Recognition of a Nocardia chitin-binding domain by an antibody Fv

A tryptophan, set in a loop directly after an arginine, is the most distinctive residue of this site on a chitin-binding type-3 domain-containing protein from an unclassified Nocardia. Nearby, strands present a tyrosine, a phenylalanine and a second arginine, and another loop mixes acidic residues with valine and proline. The binder is an antibody Fv. All structures and effects described here are computed from models of the interface, and none has been measured.

Target sequence: MVEAWSGQSGRGPFDVIFDGNVYRNRWRVEASHCPGDVESAPEGNPWRFLREATADERETIGNPTSCEPEKSSG

Starting Fv: VH: EVQLVQSGAEVKKPGESLKISCKGSGYTDLDHYIGWVRQMPGEGLEWLGIILVHNGKTKYSPSFQGQVTISVDKSINTAYLHWSSLKASDTAMYFCARQDPPDYDDPDDNLALDPWGQGTLVTVSS VL: EIQMTQSPSTLSASVGDRVTITCRASQSISNFLAWYQQKPGKAPKLLIYKASNLQSGVPSRFSASGSGTEFTLTISGLQPDDFATYYCQQYGNSPLAFGQGTKVEIK

Structure prediction before any mutation:
């Protein structure tokens, strides 16, 4: 089932909501693997984009938008 | 068949803005990158940057950071390369290319550029 | 940034020849190297990915090897269609980088 991304670790499969999108891991994930990150070449981001989350899913499950601890200024 | 089709050749003057396009067809997934490559007349290939199609996040070559903007309209599967103020030194052929994320469980996965668009010739002269 | 150096810059050869092009990276890129062929006025075409893997539809006379910092592309039995410019490209680290190219000309 789809869950909010919270730094899941393991082989899954995990379906997670992050920043309005649903992702599924391609291989084993660690908490440091941020869904949708572009900086992970060449090893790639283990999170495969599946689809946009529905409004209902975002409301009822959650919609985290940051992988960093809360110390952002913007 | 997976294809990238670019917008037509452009002849511009210094200081003008320009946005060229790269439209993908033959696929519906958004789980890939589009990269942009420059080739100045008679010279080699230079990587400009990439964009992750589904979320629009970009990574630029340091040499081009701040000089061009890469964007995407995922509803029409089209990536763009945009200059706010062209210079004569921007005269070049510009290619887009698709780059897939790896799958470590697939020994044939790659992040190489394939396919390529046909190229857009941009000429900037007074 | 990783510098990619190809040699030779230009190579004259005849149909049937065996030609070898080399590509050197300024630091290790493991096996994250691609080879492209480009003909005048055309887009580059992927030949080899992950240093040694032949892309689908590429003739078997093309082969490649290498890892780390040293890579080679070999054409065994050069054909008229193979006169083109060849580029290596690293994708092991950002920013991605191409070699300067090797032009293979008819002798």
């Amino acid at each position: 089932m789809v869950e909010a991304w919270s730094g899941q670790s393991g082989r899954g499969p995990f379906d997670v909501i992050f920043d309005g999108n649903v992702y599924r891991n391609r291989w084993r994930v660690e908490a440091s693997h941020c869904p949708g990150d572009v900086e992970s070449a060449p090893e790639g981001n283990p999170w495969r984009f599946l689809r946009e989350a529905t409004a209902d899913e975002r409301e009822t499950i959650g919609n985290p938008t940051s992988c960093e601890p809360e110390k952002s200024s913007g | 068949e997976v294809q990238l089709v670019q917008s037509g050749a452009e002849v511009k003057k210094p200081g003008e803005s320009l946005k060229i396009s790269c439209k993908g067809s033959g696929y519906t997934d958004l789980d890939h990158y589009i990269g942009w490559v420059r080739q100045m007349p008679g010279e080699g290939l230079e990587w400009l940057g990439i964009i992750l199609v589904h979320n629009g996040k970009t990574k630029y070559s340091p040499s081009f950071q701040g000089q061009v903007t890469i964007s995407v309209d995922k509803s029409i599967n089209t990536a763009y390369l945009h200059w706010s103020s062209l210079k004569a030194s921007d005269t070049a052929m510009y290619f887009c290319a698709r780059q897939d994320p790896p799958d470590y469980d697939d020994p044939d996965d790659n992040l190489a550029l394939d396919p390529w668009g046909q190229g857009t010739l941009v000429t900037v002269s007074s | 940034e990783i510098q990619m150096t190809q040699s030779p810059s230009t190579l004259s050869a005849s149909v049937g020849d065996r030609v070898t092009i080399t590509c050197r990276a300024s630091q290790s890129i493991s096996n994250f190297l691609a080879w492209y062929q480009q003909k005048p006025g055309k887009a580059p075409k992927l030949l080899i990915y992950k240093a040694s893997n032949l892309q689908s539809g590429v003739p078997s006379r093309f082969s490649a090897s290498g890892s780390g910092t040293e890579f080679t592309l070999t054409i065994s039995g050069l054909q008229p269609d193979d006169f083109a410019t060849y580029y290596c490209q690293q994708y092991g680290n950002s920013p991605l980088a191409f070699g300067q190219g090797t032009k293979v000309e008819i002798k």

Heavy-chain residues carry the prefix H:, light-chain residues L:, and target residues no prefix. Numbering is sequential along each chain and follows no antibody convention. Each design is compared with the parent sequence, the best found up to that point.

At the outset, CDR-H1 lies against Arg26, Arg48 and Phe49 and also reaches Val38. CDR-H2 spans Tyr23, Phe49, Gly36 and Val38, while CDR-H3 meets Arg26, Trp27 and the stretch from Pro42 to Gly44. L:Phe32 rests against Pro42, and the framework residue H:Lys74 forms a salt bridge with Glu52.

Leucine in place of H:His54, in CDR-H2, gives a large predicted loss. The histidine donates or accepts a hydrogen bond at Tyr23 and lies against the rings of both Tyr23 and Phe49. With leucine, the Fv can no longer be placed on the target with confidence. Leucine offers nonpolar surface but has neither a flat ring nor a hydrogen-bonding atom, which suggests that hydrophobicity alone does not satisfy this aromatic pair.

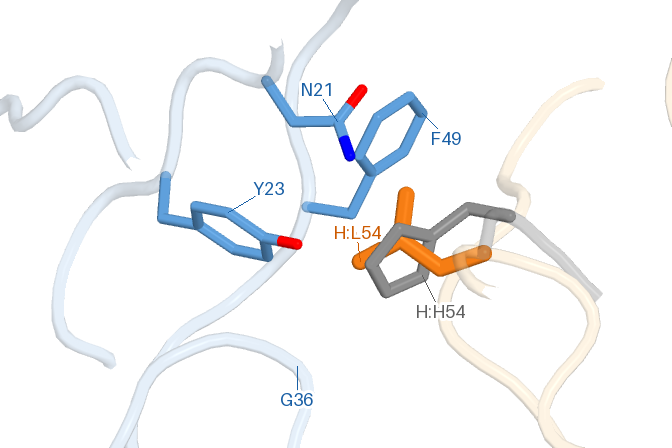
Leucine in place of H:His54 is overlaid on the parent pose near Tyr23 and Phe49, with the old side chain in gray, the new one in orange and target residues in blue. Only one of the repeated predictions is pictured each time, with dashes for its possible hydrogen bonds; the discussion ignores those that don't recur across predictions.

With lysine in place of H:His54, predicted affinity is again much lower, and no reliable complex emerges. Lysine can donate hydrogen bonds, but from the end of a long, flexible, charged chain. Taken with leucine, it implies that the position favors a compact ring that supplies aromatic contact and a polar atom together.

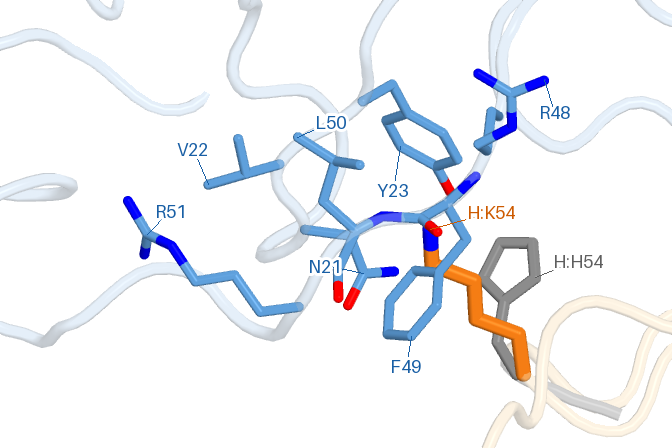
Lysine in place of H:His54 is overlaid on the parent pose, with Tyr23, Arg48 and Phe49 among its neighbors.

Tyrosine in place of H:Pro102, in CDR-H3, is predicted to be strongly deleterious. The proline fits against Trp27 and Gly44, whereas the variant's pose is uncertain. An aromatic ring might seem a good partner for tryptophan, but tyrosine is much larger than proline and lacks its restraint on the backbone. Either difference could disturb the fit.

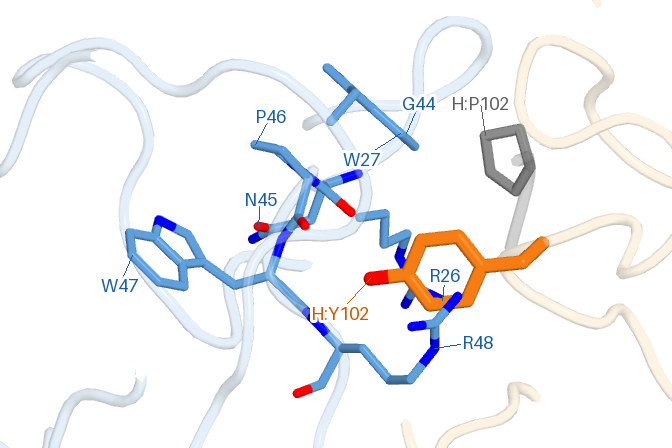
Tyrosine in place of H:Pro102 is shown on the parent pose near Arg26, Trp27 and Gly44.

Glutamate in place of H:Asp31, in CDR-H1, brings a large predicted loss. The aspartate forms a salt bridge with Arg26 while nestling against Arg48 and Phe49, and the glutamate variant has no dependable binding geometry. Since the charge is unchanged, the likely difficulty is the extra methylene, which alters both the reach of the carboxylate and the fit of the side chain.

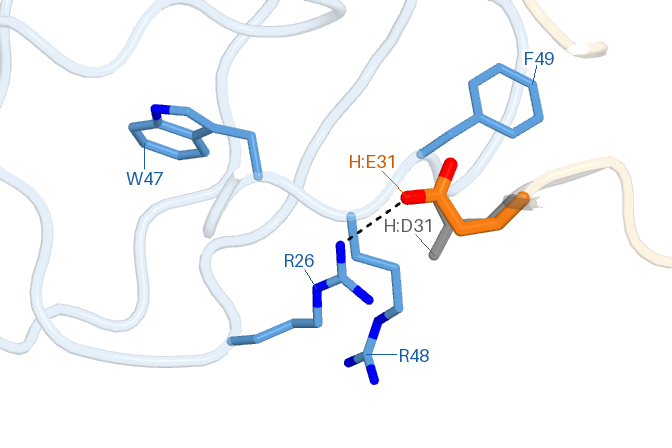
Glutamate in place of H:Asp31 is shown with Arg26, Arg48 and Phe49.

Alanine in place of H:Pro101 lowers predicted affinity sharply. This CDR-H3 proline lies against Arg26, and without it the model settles on no trustworthy arrangement. Alanine removes part of the contact surface and frees the backbone, so the proline may serve both to touch the target and to shape the loop.

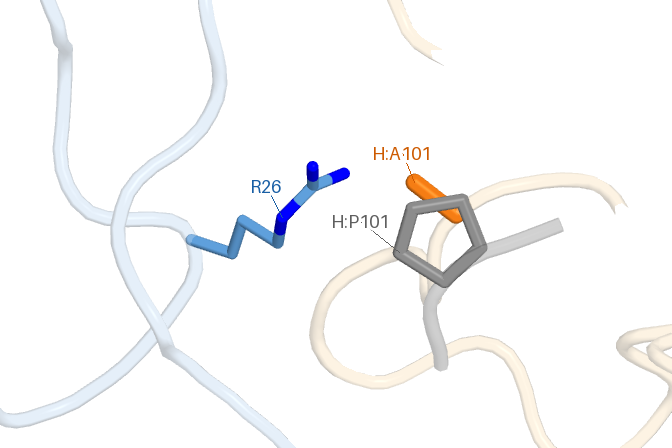
Alanine in place of H:Pro101 is shown beside Arg26.

For asparagine in place of H:Lys59, in CDR-H2, the result is a large predicted loss. The lysine only grazes Val38 and Glu39, yet the variant cannot be positioned reliably. Such light contact does not explain the effect, although a positive charge near this acidic loop may be helpful.

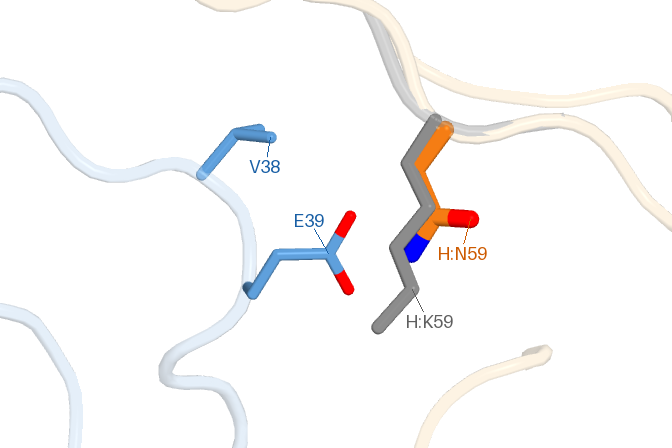
Asparagine in place of H:Lys59 is overlaid on the parent pose next to Val38 and Glu39.

Lysine in place of H:Pro102 is predicted to be highly deleterious. The proline's contacts with Trp27 and Gly44 give way to an unresolved pose, as they do with tyrosine. Two chemically different replacements thus behave alike, pointing to the small size and fixed backbone of proline as the useful properties.

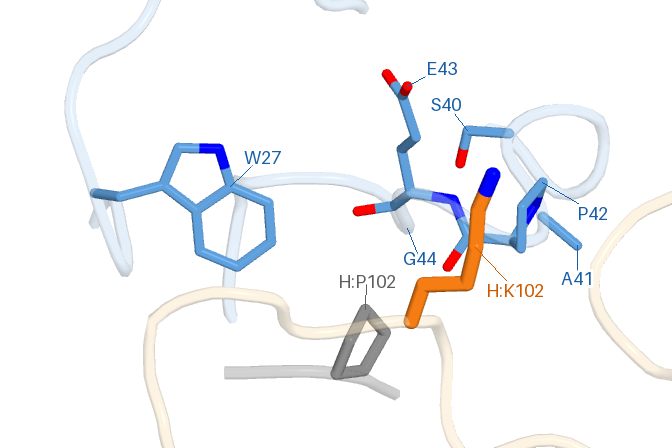
Lysine in place of H:Pro102 is shown on the parent pose with Trp27 and the loop from Ser40 to Gly44.

Proline in place of H:Tyr104, in CDR-H3, gives a clear predicted gain. The tyrosine lies against Trp27 and Glu43 and makes a hydrogen bond to the Glu43 backbone. Proline gives these up and contacts Arg26 instead, while the backbone of H:Pro102 acquires a hydrogen bond to that same arginine. A plausible reading is that a stiffer loop presents its main chain more favorably, enough to outweigh the lost aromatic contact. This design becomes the parent sequence.

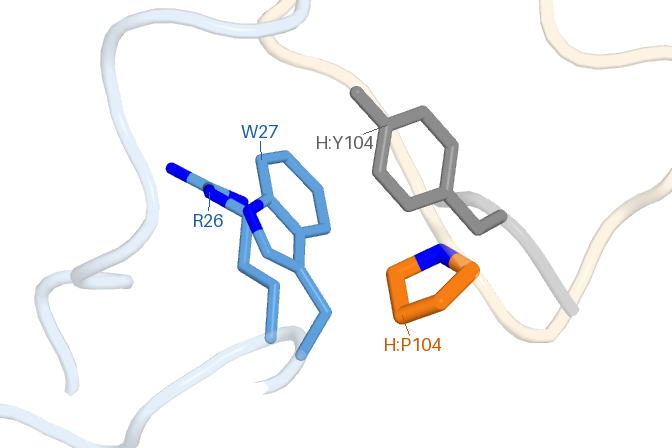
Proline in place of H:Tyr104 is shown near Arg26 and Trp27, with the previous binder overlaid on the new pose.

With serine in place of H:Ile50, in CDR-H2, predicted affinity falls steeply. In the current parent, isoleucine meets Val38 and Ser40; the serine variant yields no credible pose. Valine is best matched by another nonpolar side chain, and a small hydroxyl group probably leaves it poorly covered.

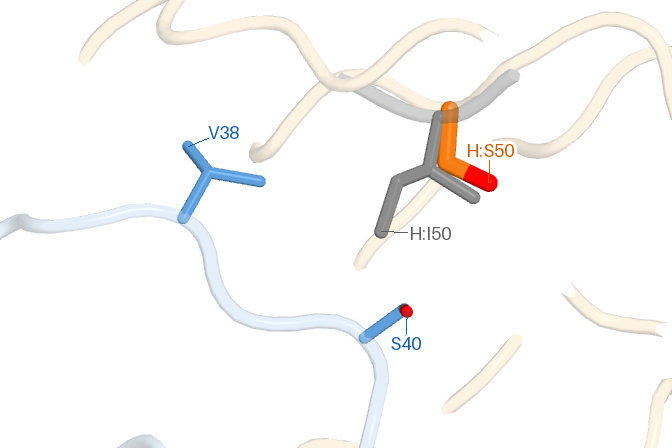
Serine in place of H:Ile50 is overlaid on the parent pose beside Val38 and Ser40.

Tryptophan in place of H:Lys57, also in CDR-H2, produces a large predicted loss. The lysine makes only glancing contact with Gly36 and Val38, and with tryptophan the placement of the Fv becomes doubtful. The contacts give no clear cause, though the substitution removes a positive charge from the neighborhood of Asp37 and Glu39.

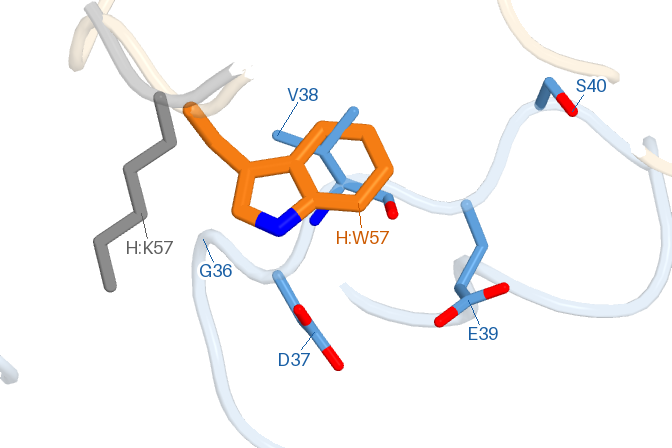
Tryptophan in place of H:Lys57 is shown on the parent pose along the loop from Gly36 to Ser40.

Asparagine in place of H:Leu52 is predicted to be very deleterious. This CDR-H2 leucine covers Gly36 and Val38, and its replacement leaves the complex poorly defined. Asparagine is of roughly similar size and shape but polar, so the result supports a need for nonpolar surface around Val38, as at H:Ile50.

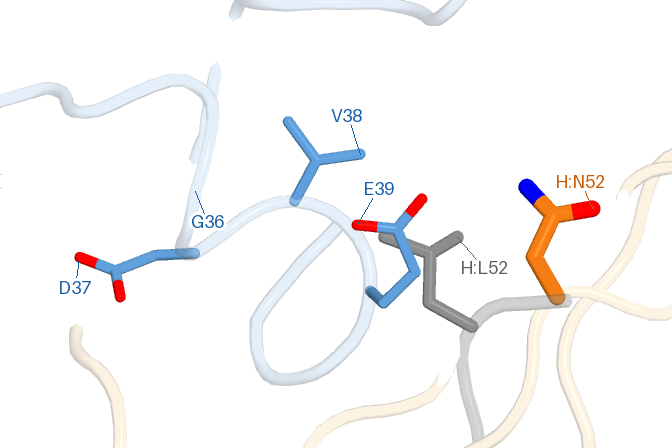
Asparagine in place of H:Leu52 is shown with Gly36, Asp37, Val38 and Glu39.

Asparagine in place of H:Leu111, in CDR-H3, brings a large predicted gain. The leucine touches Pro42, whereas the asparagine makes no persistent contact with the target, and the interface rearranges elsewhere. H:Asp31 moves its salt bridge from Arg26 to Arg48, H:Pro101 shifts between the same two arginines, H:Pro104 comes against Trp27, and H:Ile50 loses contact with Ser40. The benefit therefore appears indirect, perhaps because removing the leucine lets the Fv sit differently. The new parent sequence carries both H:Pro104 and H:Asn111.

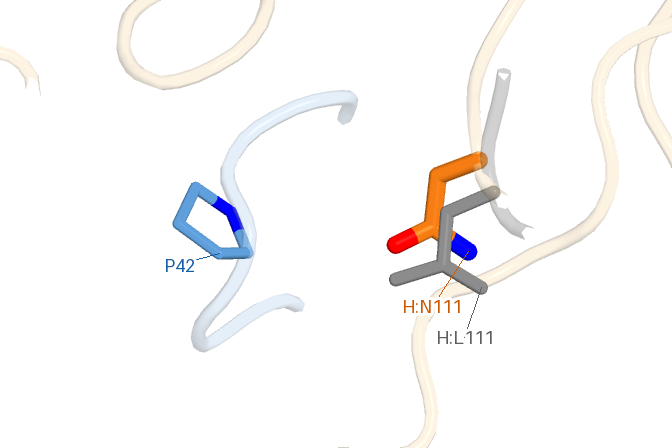
Asparagine in place of H:Leu111 is shown near Pro42.

Tryptophan in place of H:Asp105, in CDR-H3, is predicted to be neutral. The aspartate just brushes Arg26 and Trp27. The new indole lies against Trp27, and H:Pro102 adds a contact with Gly44. The extra surface may be offset by the loss of a negative charge near Arg26, or may simply contribute little at this position. The parent sequence is retained.

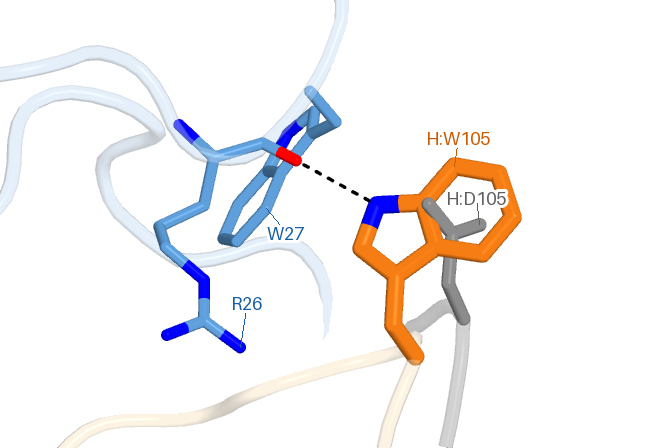
Tryptophan in place of H:Asp105 is shown with Arg26 and Trp27.

Glutamate in place of H:Asp31, now in the doubly substituted parent, gives a large predicted loss. Here the aspartate forms a salt bridge with Arg48 and lies against both Arg48 and Phe49. Glutamate preserves the interactions with Arg48 but loses Phe49, while H:Pro102 picks up Gly44. The salt bridge is evidently not sufficient, and the shorter acid seems better able to engage the arginine and the aromatic ring at once.

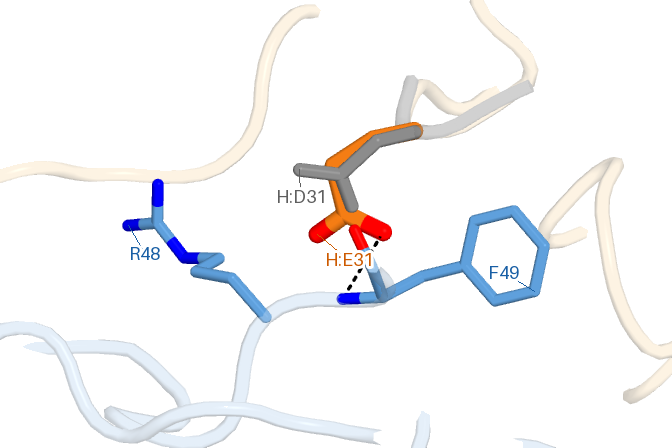
Glutamate in place of H:Asp31 is shown beside Arg48 and Phe49.

With threonine in place of H:Lys57, predicted affinity is far lower. The lysine skims Gly36, Asp37 and Val38. Threonine makes firmer contact with Val38, but H:Asp31, some way off, no longer lies as closely against Arg48. Both a bulky and a small uncharged residue fare poorly here, which is consistent with a role for the lysine's charge near the acidic loop, though no salt bridge is seen.

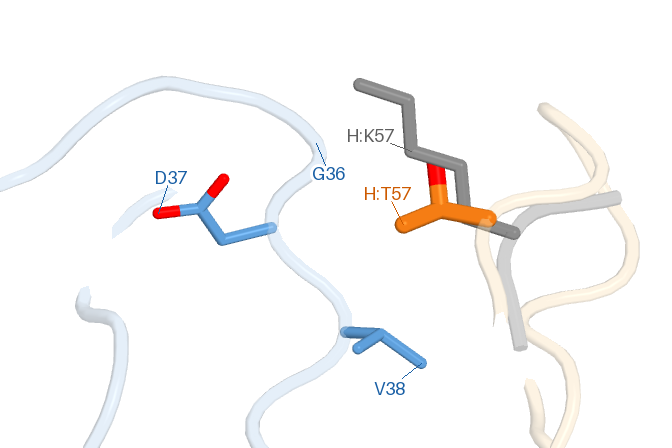
Threonine in place of H:Lys57 is shown with Gly36, Asp37 and Val38.

Isoleucine in place of H:Asp31 is predicted to be severely deleterious. The aspartate's interactions with Arg48 and Phe49 are replaced by no well-supported pose. Isoleucine might suit the phenylalanine, but it cannot pair with the arginine. Together with the glutamate designs, this suggests that both negative charge and short length matter.

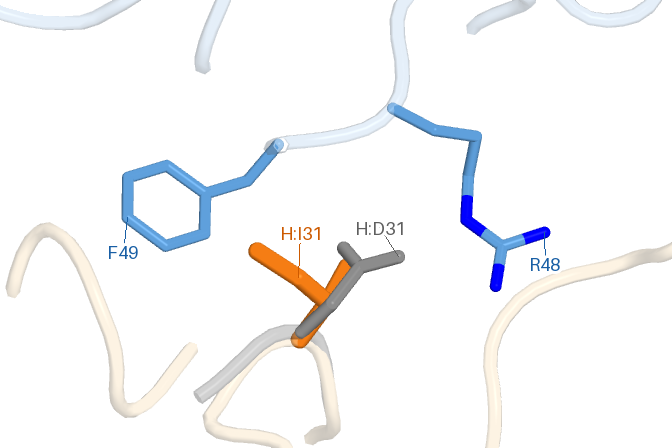
Isoleucine in place of H:Asp31 is overlaid on the parent pose near Arg48 and Phe49.

Lysine in place of L:Tyr91, in CDR-L3, results in a clear predicted loss. The tyrosine lightly touches Ser40, Ala41 and Pro42, and the lysine keeps only a faint contact with Pro42. Across the interface, H:Asp31 and H:Pro101 return from Arg48 to Arg26, H:Pro102 meets Trp27, and H:Tyr33 loses a hydrogen bond to the Glu39 backbone. This partly reverses the rearrangement seen with H:Asn111, so the tyrosine may help to hold the Fv in the more favorable orientation.

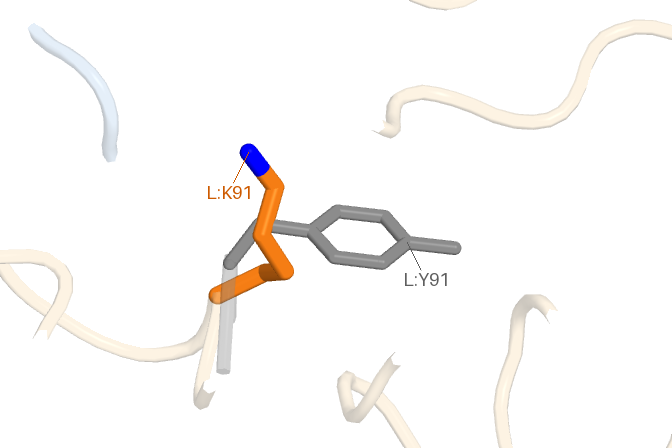
Lysine in place of L:Tyr91 is shown, with no target residue close enough to be drawn.

The best design overall has proline in place of H:Tyr104 and asparagine in place of H:Leu111. Its predicted affinity is much higher than that of the starting Fv, and its interface is modelled with confidence.

Final Fv: VH: EVQLVQSGAEVKKPGESLKISCKGSGYTDLDHYIGWVRQMPGEGLEWLGIILVHNGKTKYSPSFQGQVTISVDKSINTAYLHWSSLKASDTAMYFCARQDPPDPDDPDDNNALDPWGQGTLVTVSS VL: EIQMTQSPSTLSASVGDRVTITCRASQSISNFLAWYQQKPGKAPKLLIYKASNLQSGVPSRFSASGSGTEFTLTISGLQPDDFATYYCQQYGNSPLAFGQGTKVEIK

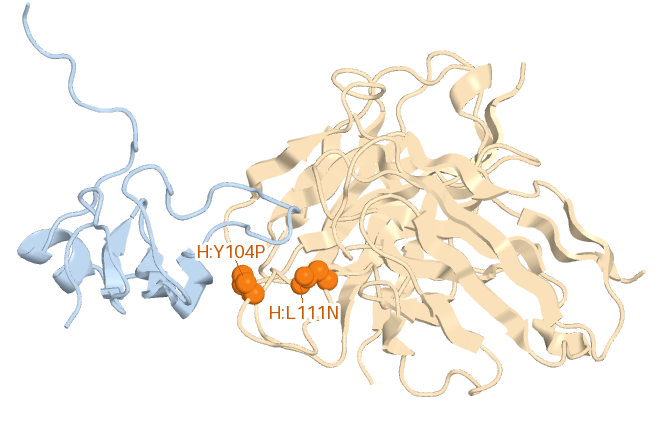
The whole final complex is shown with the target in pale blue, the binder in pale orange and the side chains that differ from the start as orange spheres.

On the strand side of this target, the predictions favor a short acid at H:Asp31 to meet Arg48 and Phe49, and a hydrogen-bonding ring at H:His54 for Tyr23 and Phe49. Around Gly36 and Val38 they favor the nonpolar side chains of H:Ile50 and H:Leu52, flanked by H:Lys57 and H:Lys59. In CDR-H3 they favor H:Pro101, H:Pro102 and H:Pro104, which in the best design meet Arg48, Pro42 and Trp27 respectively, along with the polar H:Asn111 rather than leucine. H:Leu30, H:Tyr33, H:Asn55, H:Lys74 and L:Phe32 also contribute contacts, but their requirements are untested.

The predictions argue against lengthening or neutralizing H:Asp31, replacing the histidine or the prolines, putting polar residues at the hydrophobic positions facing Val38, or exchanging lightly touching residues such as the CDR-H2 lysines and L:Tyr91. Added aromatic bulk at H:Asp105 brings no predicted benefit. The computed gains come from changes in CDR-H3 that give up direct contacts and appear to improve how the rest of the Fv fits.